Client: A phenylalanine on one strand of YabP, a clostridial spore protein, marks the site for this nanobody.

The target is MADEKKRSRHTVSMEERERIRMGGVLEVVSFDEEGVMLETECGLMMIKGTALHMGKLDLDAGEIMIEGLFDSITYSDGALSEKHSFLGKLFR

The starting nanobody is EVQLVESGGGLVQPGGSLRLSCAASGFTFSLYLMSWVRQAPGKGLEWVAVIFASGRKTDYVDSVKGRFTISRDNAKKSLYLQMNSLRAEDTAVYYCARFGIFGGDNLESAFGVRGQGTLVTVSS

Predicted complex (target, then binder):
Amino acid sequence: MADEKKRSRHTVSMEERERIRMGGVLEVVSFDEEGVMLETECGLMMIKGTALHMGKLDLDAGEIMIEGLFDSITYSDGALSEKHSFLGKLFR
Amino acid sequence: EVQLVESGGGLVQPGGSLRLSCAASGFTFSLYLMSWVRQAPGKGLEWVAVIFASGRKTDYVDSVKGRFTISRDNAKKSLYLQMNSLRAEDTAVYYCARFGIFGGDNLESAFGVRGQGTLVTVSS
Repeated sequence: MADEKKRSRHTVSMEERERIRMGGVLEVVSFDEEGVMLETECGLMMIKGTALHMGKLDLDAGEIMIEGLFDSITYSDGALSEKHSFLGKLFR
Repeated sequence: EVQLVESGGGLVQPGGSLRLSCAASGFTFSLYLMSWVRQAPGKGLEWVAVIFASGRKTDYVDSVKGRFTISRDNAKKSLYLQMNSLRAEDTAVYYCARFGIFGGDNLESAFGVRGQGTLVTVSS
């Protein structure tokens, strides 16, 4: 109970494979035209696509909207900041 | 054209401090996870520190925790590494590196976009 803040339910809604709206986003790790890496309430999330760009970002509300052409969404159970080796947890 | 230009390296005695800078251009700096990586003479590339695109989170290899601080100024498209309490084992060429989310499964390919490096020599 100590330190519990308002939490956002992690949601992902996709329209036409061209727009994703998400809630429960904690942090943007990195963003480029081919990929997005996010920390979410449900783990590290990786999005692959083309011509990706940020349409809306409100990390205080935990909300993000991304536009582009989406190929895949993948989750990873490892967290970057909570393990001893950044790349050993993310890429192995 | 993507460019990363490191500066601030030099010769320093053990226990000393240095501040490294990196000027970025040719890409939207504020959207990328950035890193300092280093290569000691005769050794492979070693990850030193990372900072998230937002600048809100950082992480370090254990051997530099408490001594090094990574920071960024997204408005100036600049990355920094404050190095305190330097040791001989910190001697290396230090590279400013940009993360490619799908650049590969290892350090060299995931951080394939790097500058030419700046040499840090820690010696009595």

Consultant: That is target F31. Numbering runs sequentially along each chain, with no antibody scheme. All structures and binding outcomes here are computational estimates, and none has been measured.

Client: In the binder, F52 touches target E27, V29, E39 and L80, A53 meets target V28 and hydrogen-bonds to V29, and L107 has no stable partner. Do F52->T, A53->W and L107->W together do anything to binding?

Consultant: Yes, they are predicted to weaken it greatly, leaving no reliable pose. Tryptophan may crowd the backbone pairing at 53, but the mutations cannot be separated here.

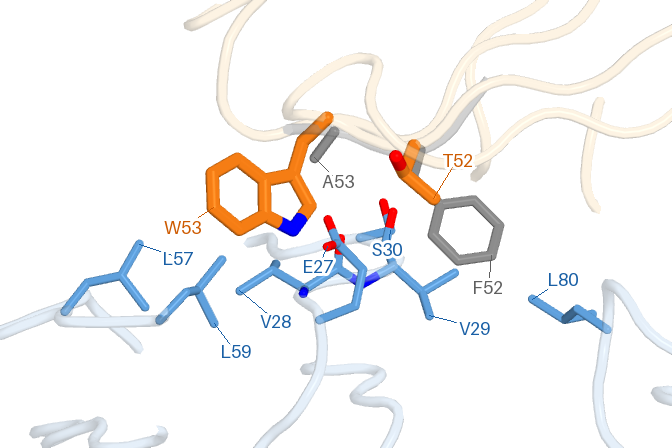
F52->T and A53->W overlaid on the earlier pose near target E27, V28 and V29, with old side chains gray, new ones orange and target residues blue. Here and below, any dashes link polar atoms that lie close in one sampled model; the text counts only contacts that most of the models share.

Client: Binder I101, in CDR3, lies against target S30, F31, G35, V36, M37 and M46. With I101->P, is binding tightened or loosened?

Consultant: Loosened, by the look of the prediction. Proline keeps only target S30, so lost hydrophobic packing is the likely cost.

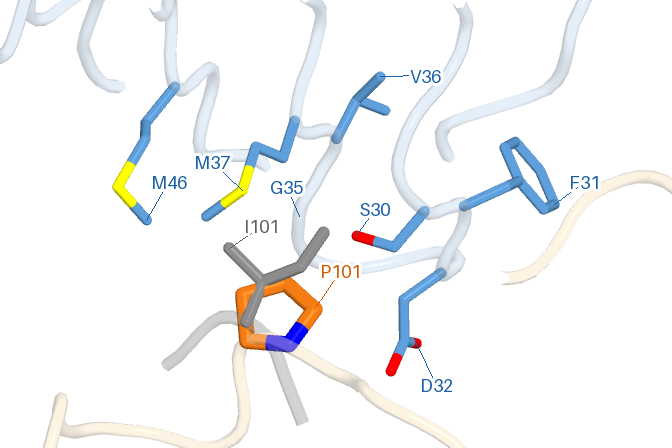
I101->P near target S30, M37 and M46.

Client: Is L107->I, at a binder position with no lasting contact, predicted to strengthen or weaken binding?

Consultant: Neither; it stays about the same. Isoleucine finds no partner either, which probably explains it.

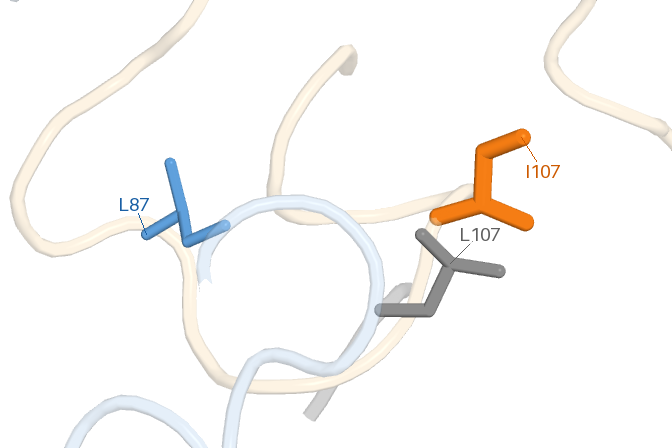
L107->I with target L87.

Client: Binder A53 touches target V28 and pairs its backbone with V29. Rate A53->F: helps, hurts, or neutral?

Consultant: It hurts predicted binding badly, and no convincing pose emerges. A ring probably cannot fit where the backbones come so close.

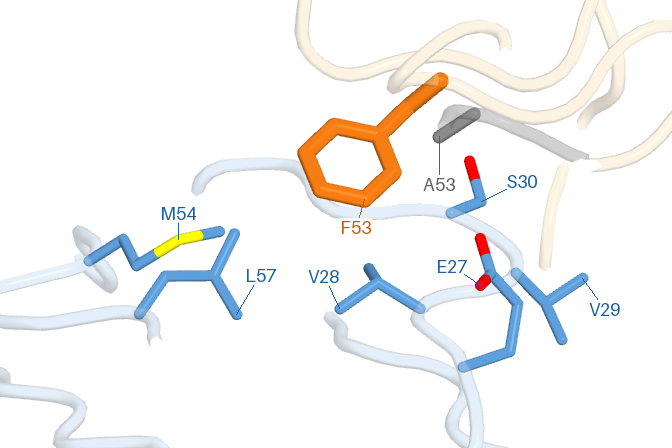
A53->F near target V28 and V29.

Client: Binder Y32 rests on target D32, A53 on V28, and I101 on the patch around M37. Do Y32->S, A53->I and I101->R change binding at all?

Consultant: Yes, predicted binding falls sharply, with no dependable placement. Bulk at 53 or a charge in the hydrophobic patch could be responsible.

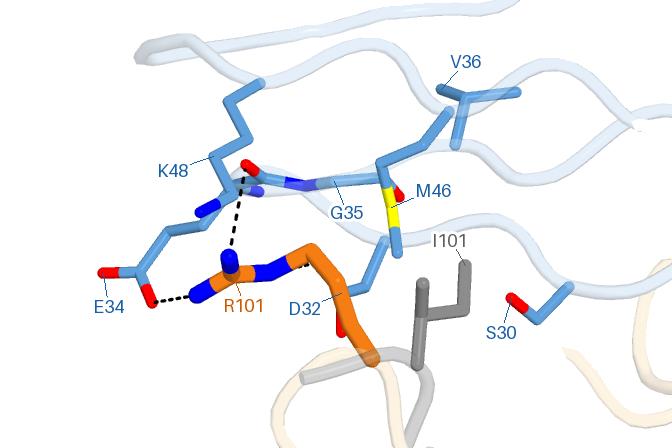
I101->R near target G35, V36 and M46.

Client: Binder F52 touches target E27, V29, E39 and L80, G100 has no regular partner, and I101 covers the M37 patch. With F52->I, G100->R and I101->P, is binding tightened or loosened?

Consultant: Tightened, in the model, so this mutant replaces the start as the parent, the design that further mutations build on. The pose shifts: I52 meets target E27, V29 and L90, R100 grazes D32 and E34, and P101 touches S30 and G35. Binder V50, D59 and D62 now reach the target helix at K89 and L90. Proline hurts alone, so its effect may depend on its companions or the new pose; no single mutation earns the credit.

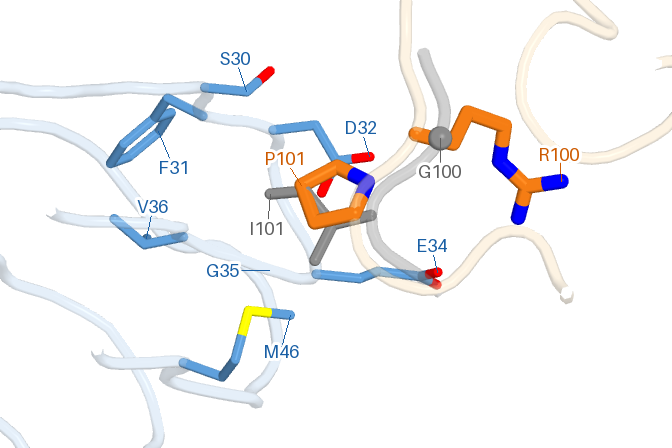
I101->P and G100->R near target S30, D32, E34 and G35.

Client: In this parent, F99 contacts target S30, M37 and F86, while R100 brushes target D32 and E34, and N106 brushes H84. Is the mutant with F99->Q, R100->P and N106->H predicted to bind more strongly or weakly?

Consultant: Much more weakly, with no settled pose. Losing the aromatic ring or stiffening CDR3 with another proline could explain it.

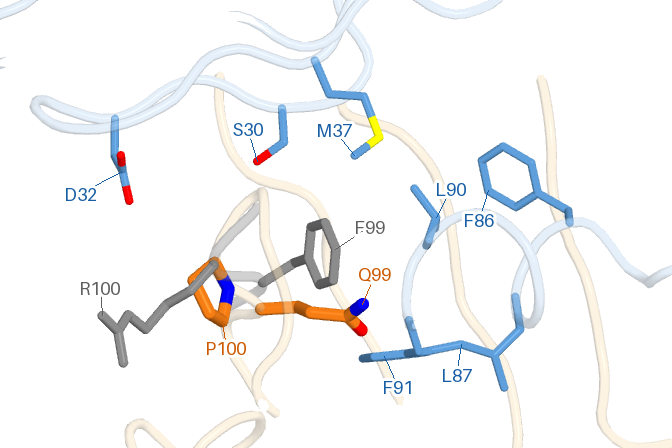
F99->Q and R100->P near target D32, M37 and F86.

Client: Binder A53 still pairs with the backbone of target V29. How does A53->I rate alone?

Consultant: It hurts predicted binding. Isoleucine touches target V28, and binder P101 trades target S30 for M37. As with the aromatic replacements, the side chain seems too large for this spot.

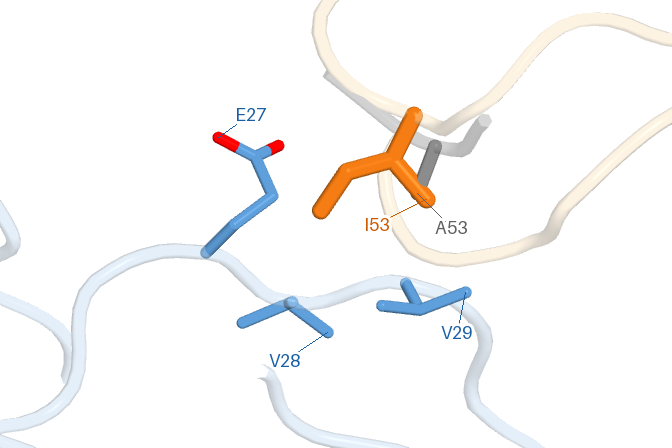
A53->I beside target E27, V28 and V29.

Client: Binder L33 sits against target V29, S30 and F86, R100 skims D32 and E34, and the G104 backbone bonds to H84. Do L33->N, R100->L and G104->S do anything?

Consultant: Yes, they greatly weaken computed binding, and the pose becomes uncertain. Polar asparagine may suit the leucine's greasy surroundings poorly, though the other mutations could contribute.

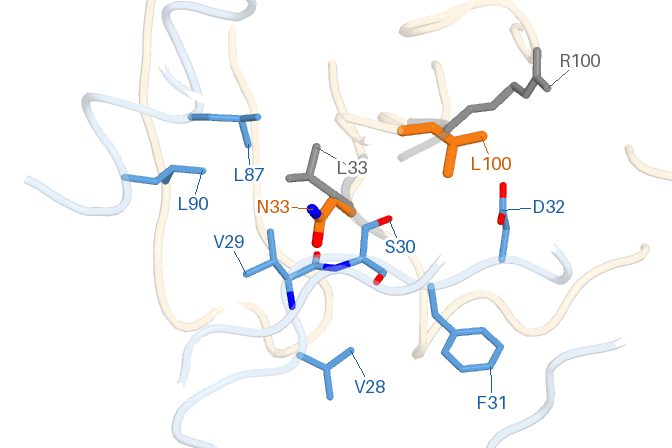
L33->N and R100->L overlaid on the parent's pose near target V29, S30 and D32.

Client: Binder R56 forms a salt bridge with target E27. Does R56->K tighten or loosen binding?

Consultant: Seemingly neither, as modelled. Lysine hardly reaches E27, suggesting that this bridge is dispensable. The parent keeps arginine.

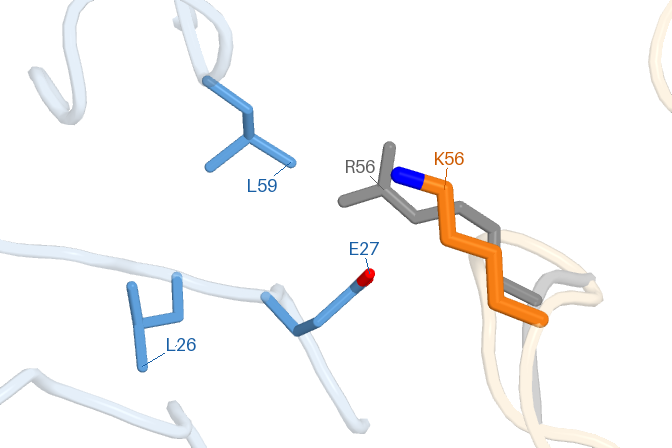
R56->K near target L26, E27 and L59.

Client: Binder Y32 leans on target F31 and D32. Is Y32->S predicted to strengthen or weaken binding?

Consultant: To strengthen it, and this becomes the parent. Serine only grazes target V29, S30 and F31, while binder K57 gains target F91 and I52 loses L90. Less bulk may let CDR1 settle against the strand, though the contacts give no clear explanation.

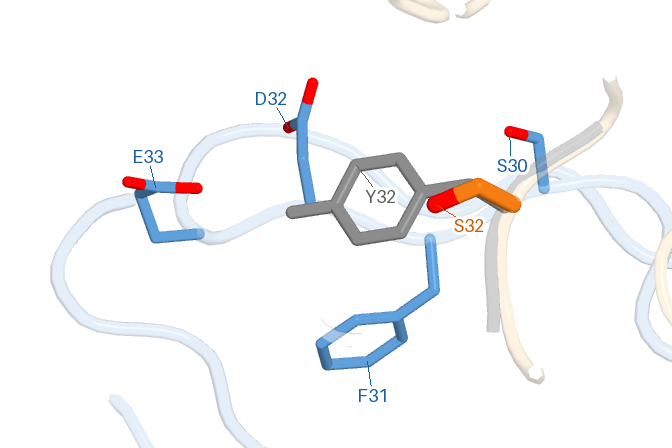
Y32->S near target S30, F31 and D32.

Client: Binder S32 skims that strand, F99 contacts target S30, M37 and F86, and F102 covers target G35, M46, I47 and K48. Rate S32->T, F99->W and F102->W together.

Consultant: They hurt predicted binding severely. W99 adds target L87, but W102 loses I47, and binder L33 loses target F86 and its backbone bond to V29. The larger rings may push the interface out of alignment.

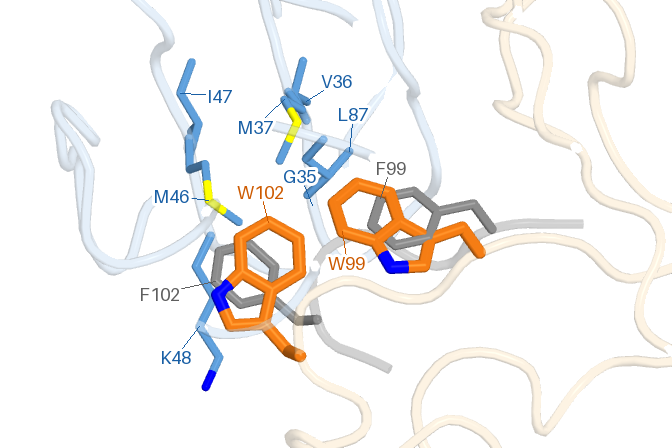
F102->W and F99->W near target M37, M46, K48 and L87.

Client: Binder K57 makes a salt bridge with target E39 and touches F91. Does K57->H affect binding at all?

Consultant: Yes, it is predicted to weaken it. Histidine gives up both partners for target L80. Being shorter and mostly uncharged, it probably cannot replace lysine opposite the glutamate.

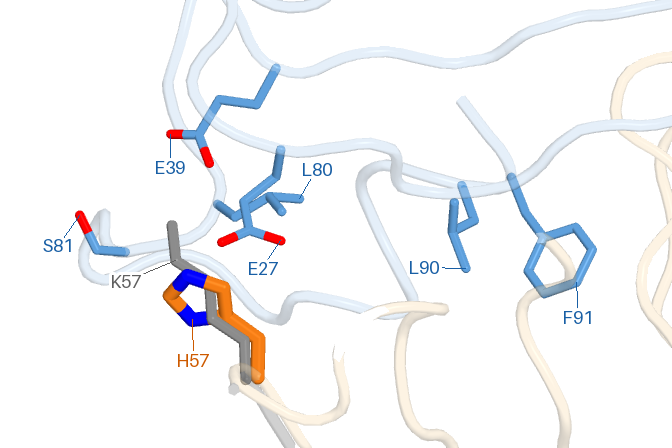
K57->H near target E39, L80 and F91.

Client: Binder S54 hydrogen-bonds to target E27, R100 now forms salt bridges with D32 and E34, and G104 lightly touches H84. With S54->D, R100->K and G104->S, is binding tighter or looser?

Consultant: Looser, going by the prediction. D54 puts a negative charge beside target E27, K100 bridges only to E34, and S104 still just grazes H84. Repulsion and the lost bridge are both plausible causes.

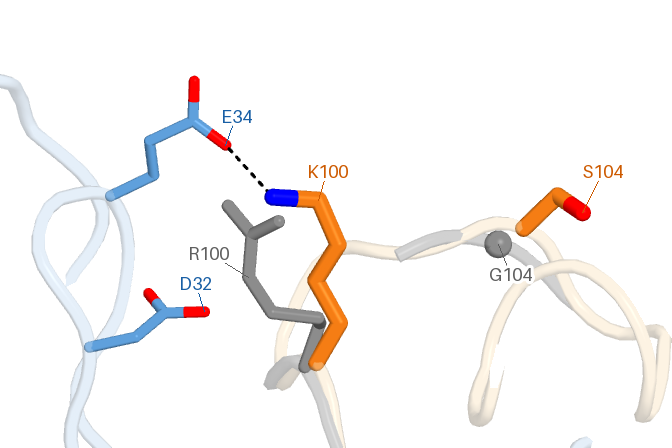
R100->K and G104->S with target D32 and E34.

Client: Binder L31 contacts target F31 and M54, I52 touches E27, and D105 forms a salt bridge with K83. Should L31->E, I52->V and D105->Y strengthen or weaken binding?

Consultant: They are predicted to weaken it. E31 keeps the leucine's partners and V52 adds target V29, but Y105 loses K83. That broken bridge, or a charge beside hydrophobic residues, may be the cost.

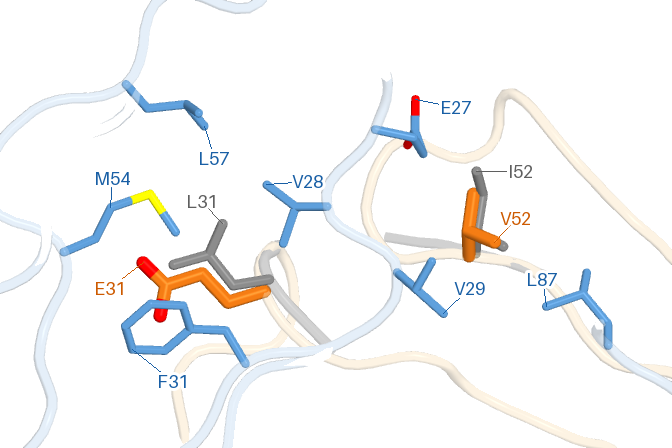
L31->E and I52->V near target E27, V29, F31 and M54.

Client: Binder F102 lies across target G35, M46, I47 and K48. Does F102->L help, hurt, or neither?

Consultant: It hurts, in the model. Leucine picks up target E34 but loses I47. A flat ring of phenylalanine's size probably fits this surface better.

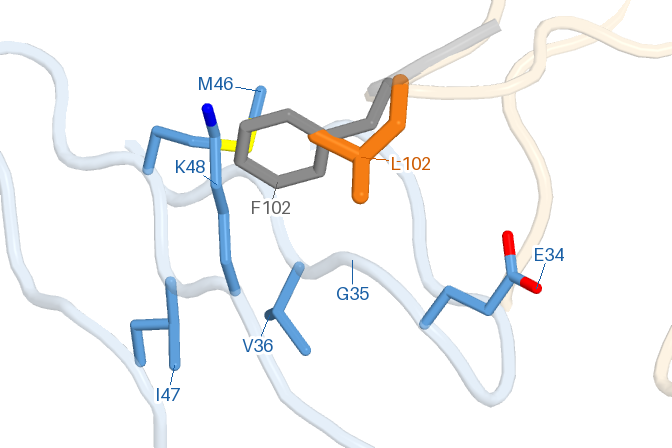
F102->L near target G35, M46, I47 and K48.

Client: Binder S32 makes only glancing contact with target V29, S30 and F31. Does S32->T alone do anything?

Consultant: Not really, it is predicted to be neutral, and serine stays. Threonine makes the same faint contacts, which points to the tryptophans as the trouble in the earlier mutant containing it.

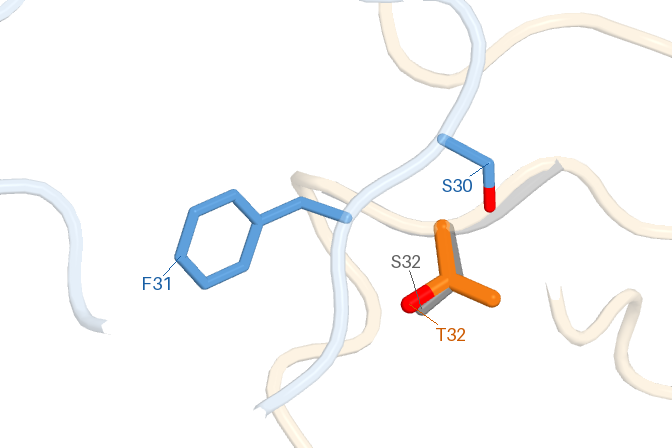
S32->T beside target S30 and F31.

Client: Binder I52 touches target E27, T58 grazes L90, and D59 rests on K89 and L90. Do I52->K, T58->L and D59->Y tighten or loosen binding?

Consultant: They loosen it, as computed. K52 bridges to target E27 and E39, but binder R56 and K57 lose those same bridges, and neither L58 nor Y59 holds target L90. The new lysine may simply displace existing partners.

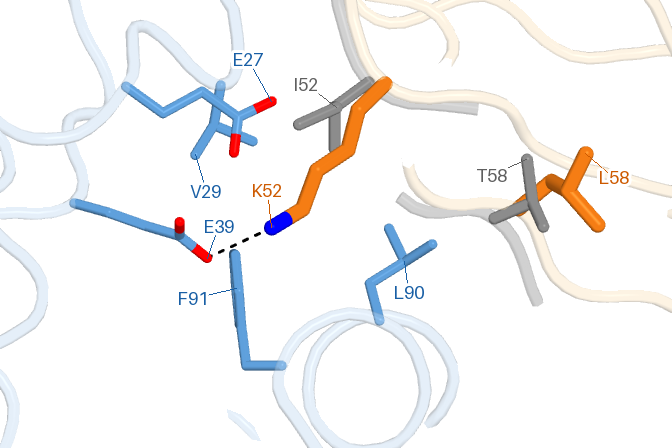
I52->K and T58->L near target E27, E39, L90 and F91.

Client: Binder L31 pairs its backbone with target F31 and nestles against F31 and M54. Is L31->V predicted to strengthen or weaken binding?

Consultant: To weaken it. Valine keeps all those contacts, so they do not explain the result; its shorter, branched side chain may fit less snugly.

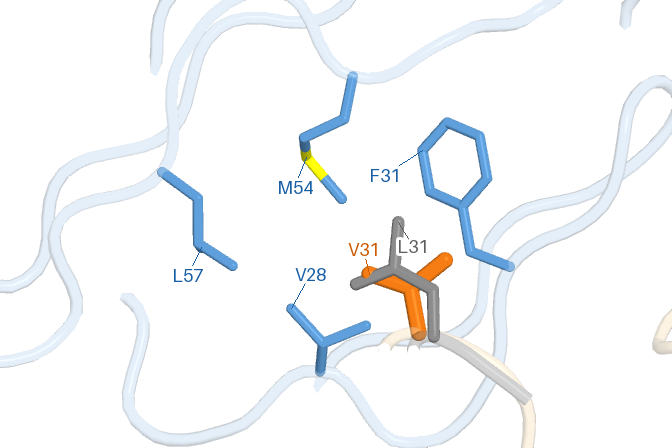
L31->V near target F31 and M54.

Client: Which design comes out best overall?

Consultant: The parent carrying Y32->S, F52->I, G100->R and I101->P. Its predicted binding is far better than the start's, with moderate confidence in the modelled interface.

Its sequence is EVQLVESGGGLVQPGGSLRLSCAASGFTFSLSLMSWVRQAPGKGLEWVAVIIASGRKTDYVDSVKGRFTISRDNAKKSLYLQMNSLRAEDTAVYYCARFRPFGGDNLESAFGVRGQGTLVTVSS

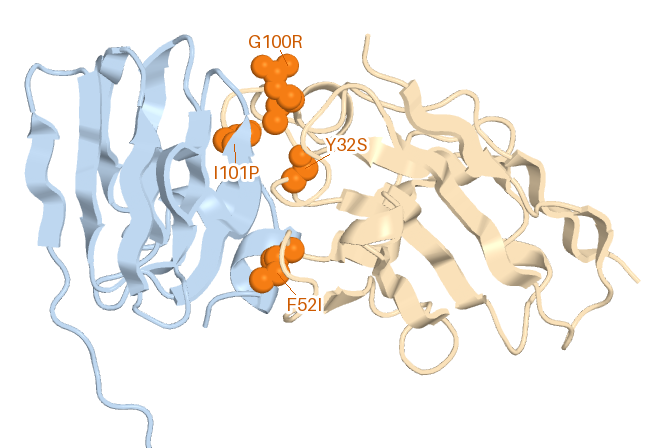
The final complex, with the target pale blue, the binder pale orange and side chains that differ from the start as orange spheres.

Client: So what does this target want from a binder?

Consultant: The predictions favor backbone pairing with the target strand from V29 to F31, through leucines at binder 31 and 33. Nearby they favor small side chains: serine or threonine at 32 and alanine at 53. Binder F99 and F102 cover the hydrophobic surface around target M37 and M46, while W47, V50 and F111 gather around F86 on the target helix.

Around that core, they favor complementary charges: binder K57 opposite target E39 and, less certainly, R100 opposite D32 and E34, D105 opposite K83, and D62 opposite K89. Binder 56 accepts arginine or lysine.

They disfavor bulk at binder 53, valine at 31, leucine at 102, histidine at 57, tryptophans at both 99 and 102, and probably an acid facing target E27. Proline at binder 101 is favored only as part of the combination with I52 and R100.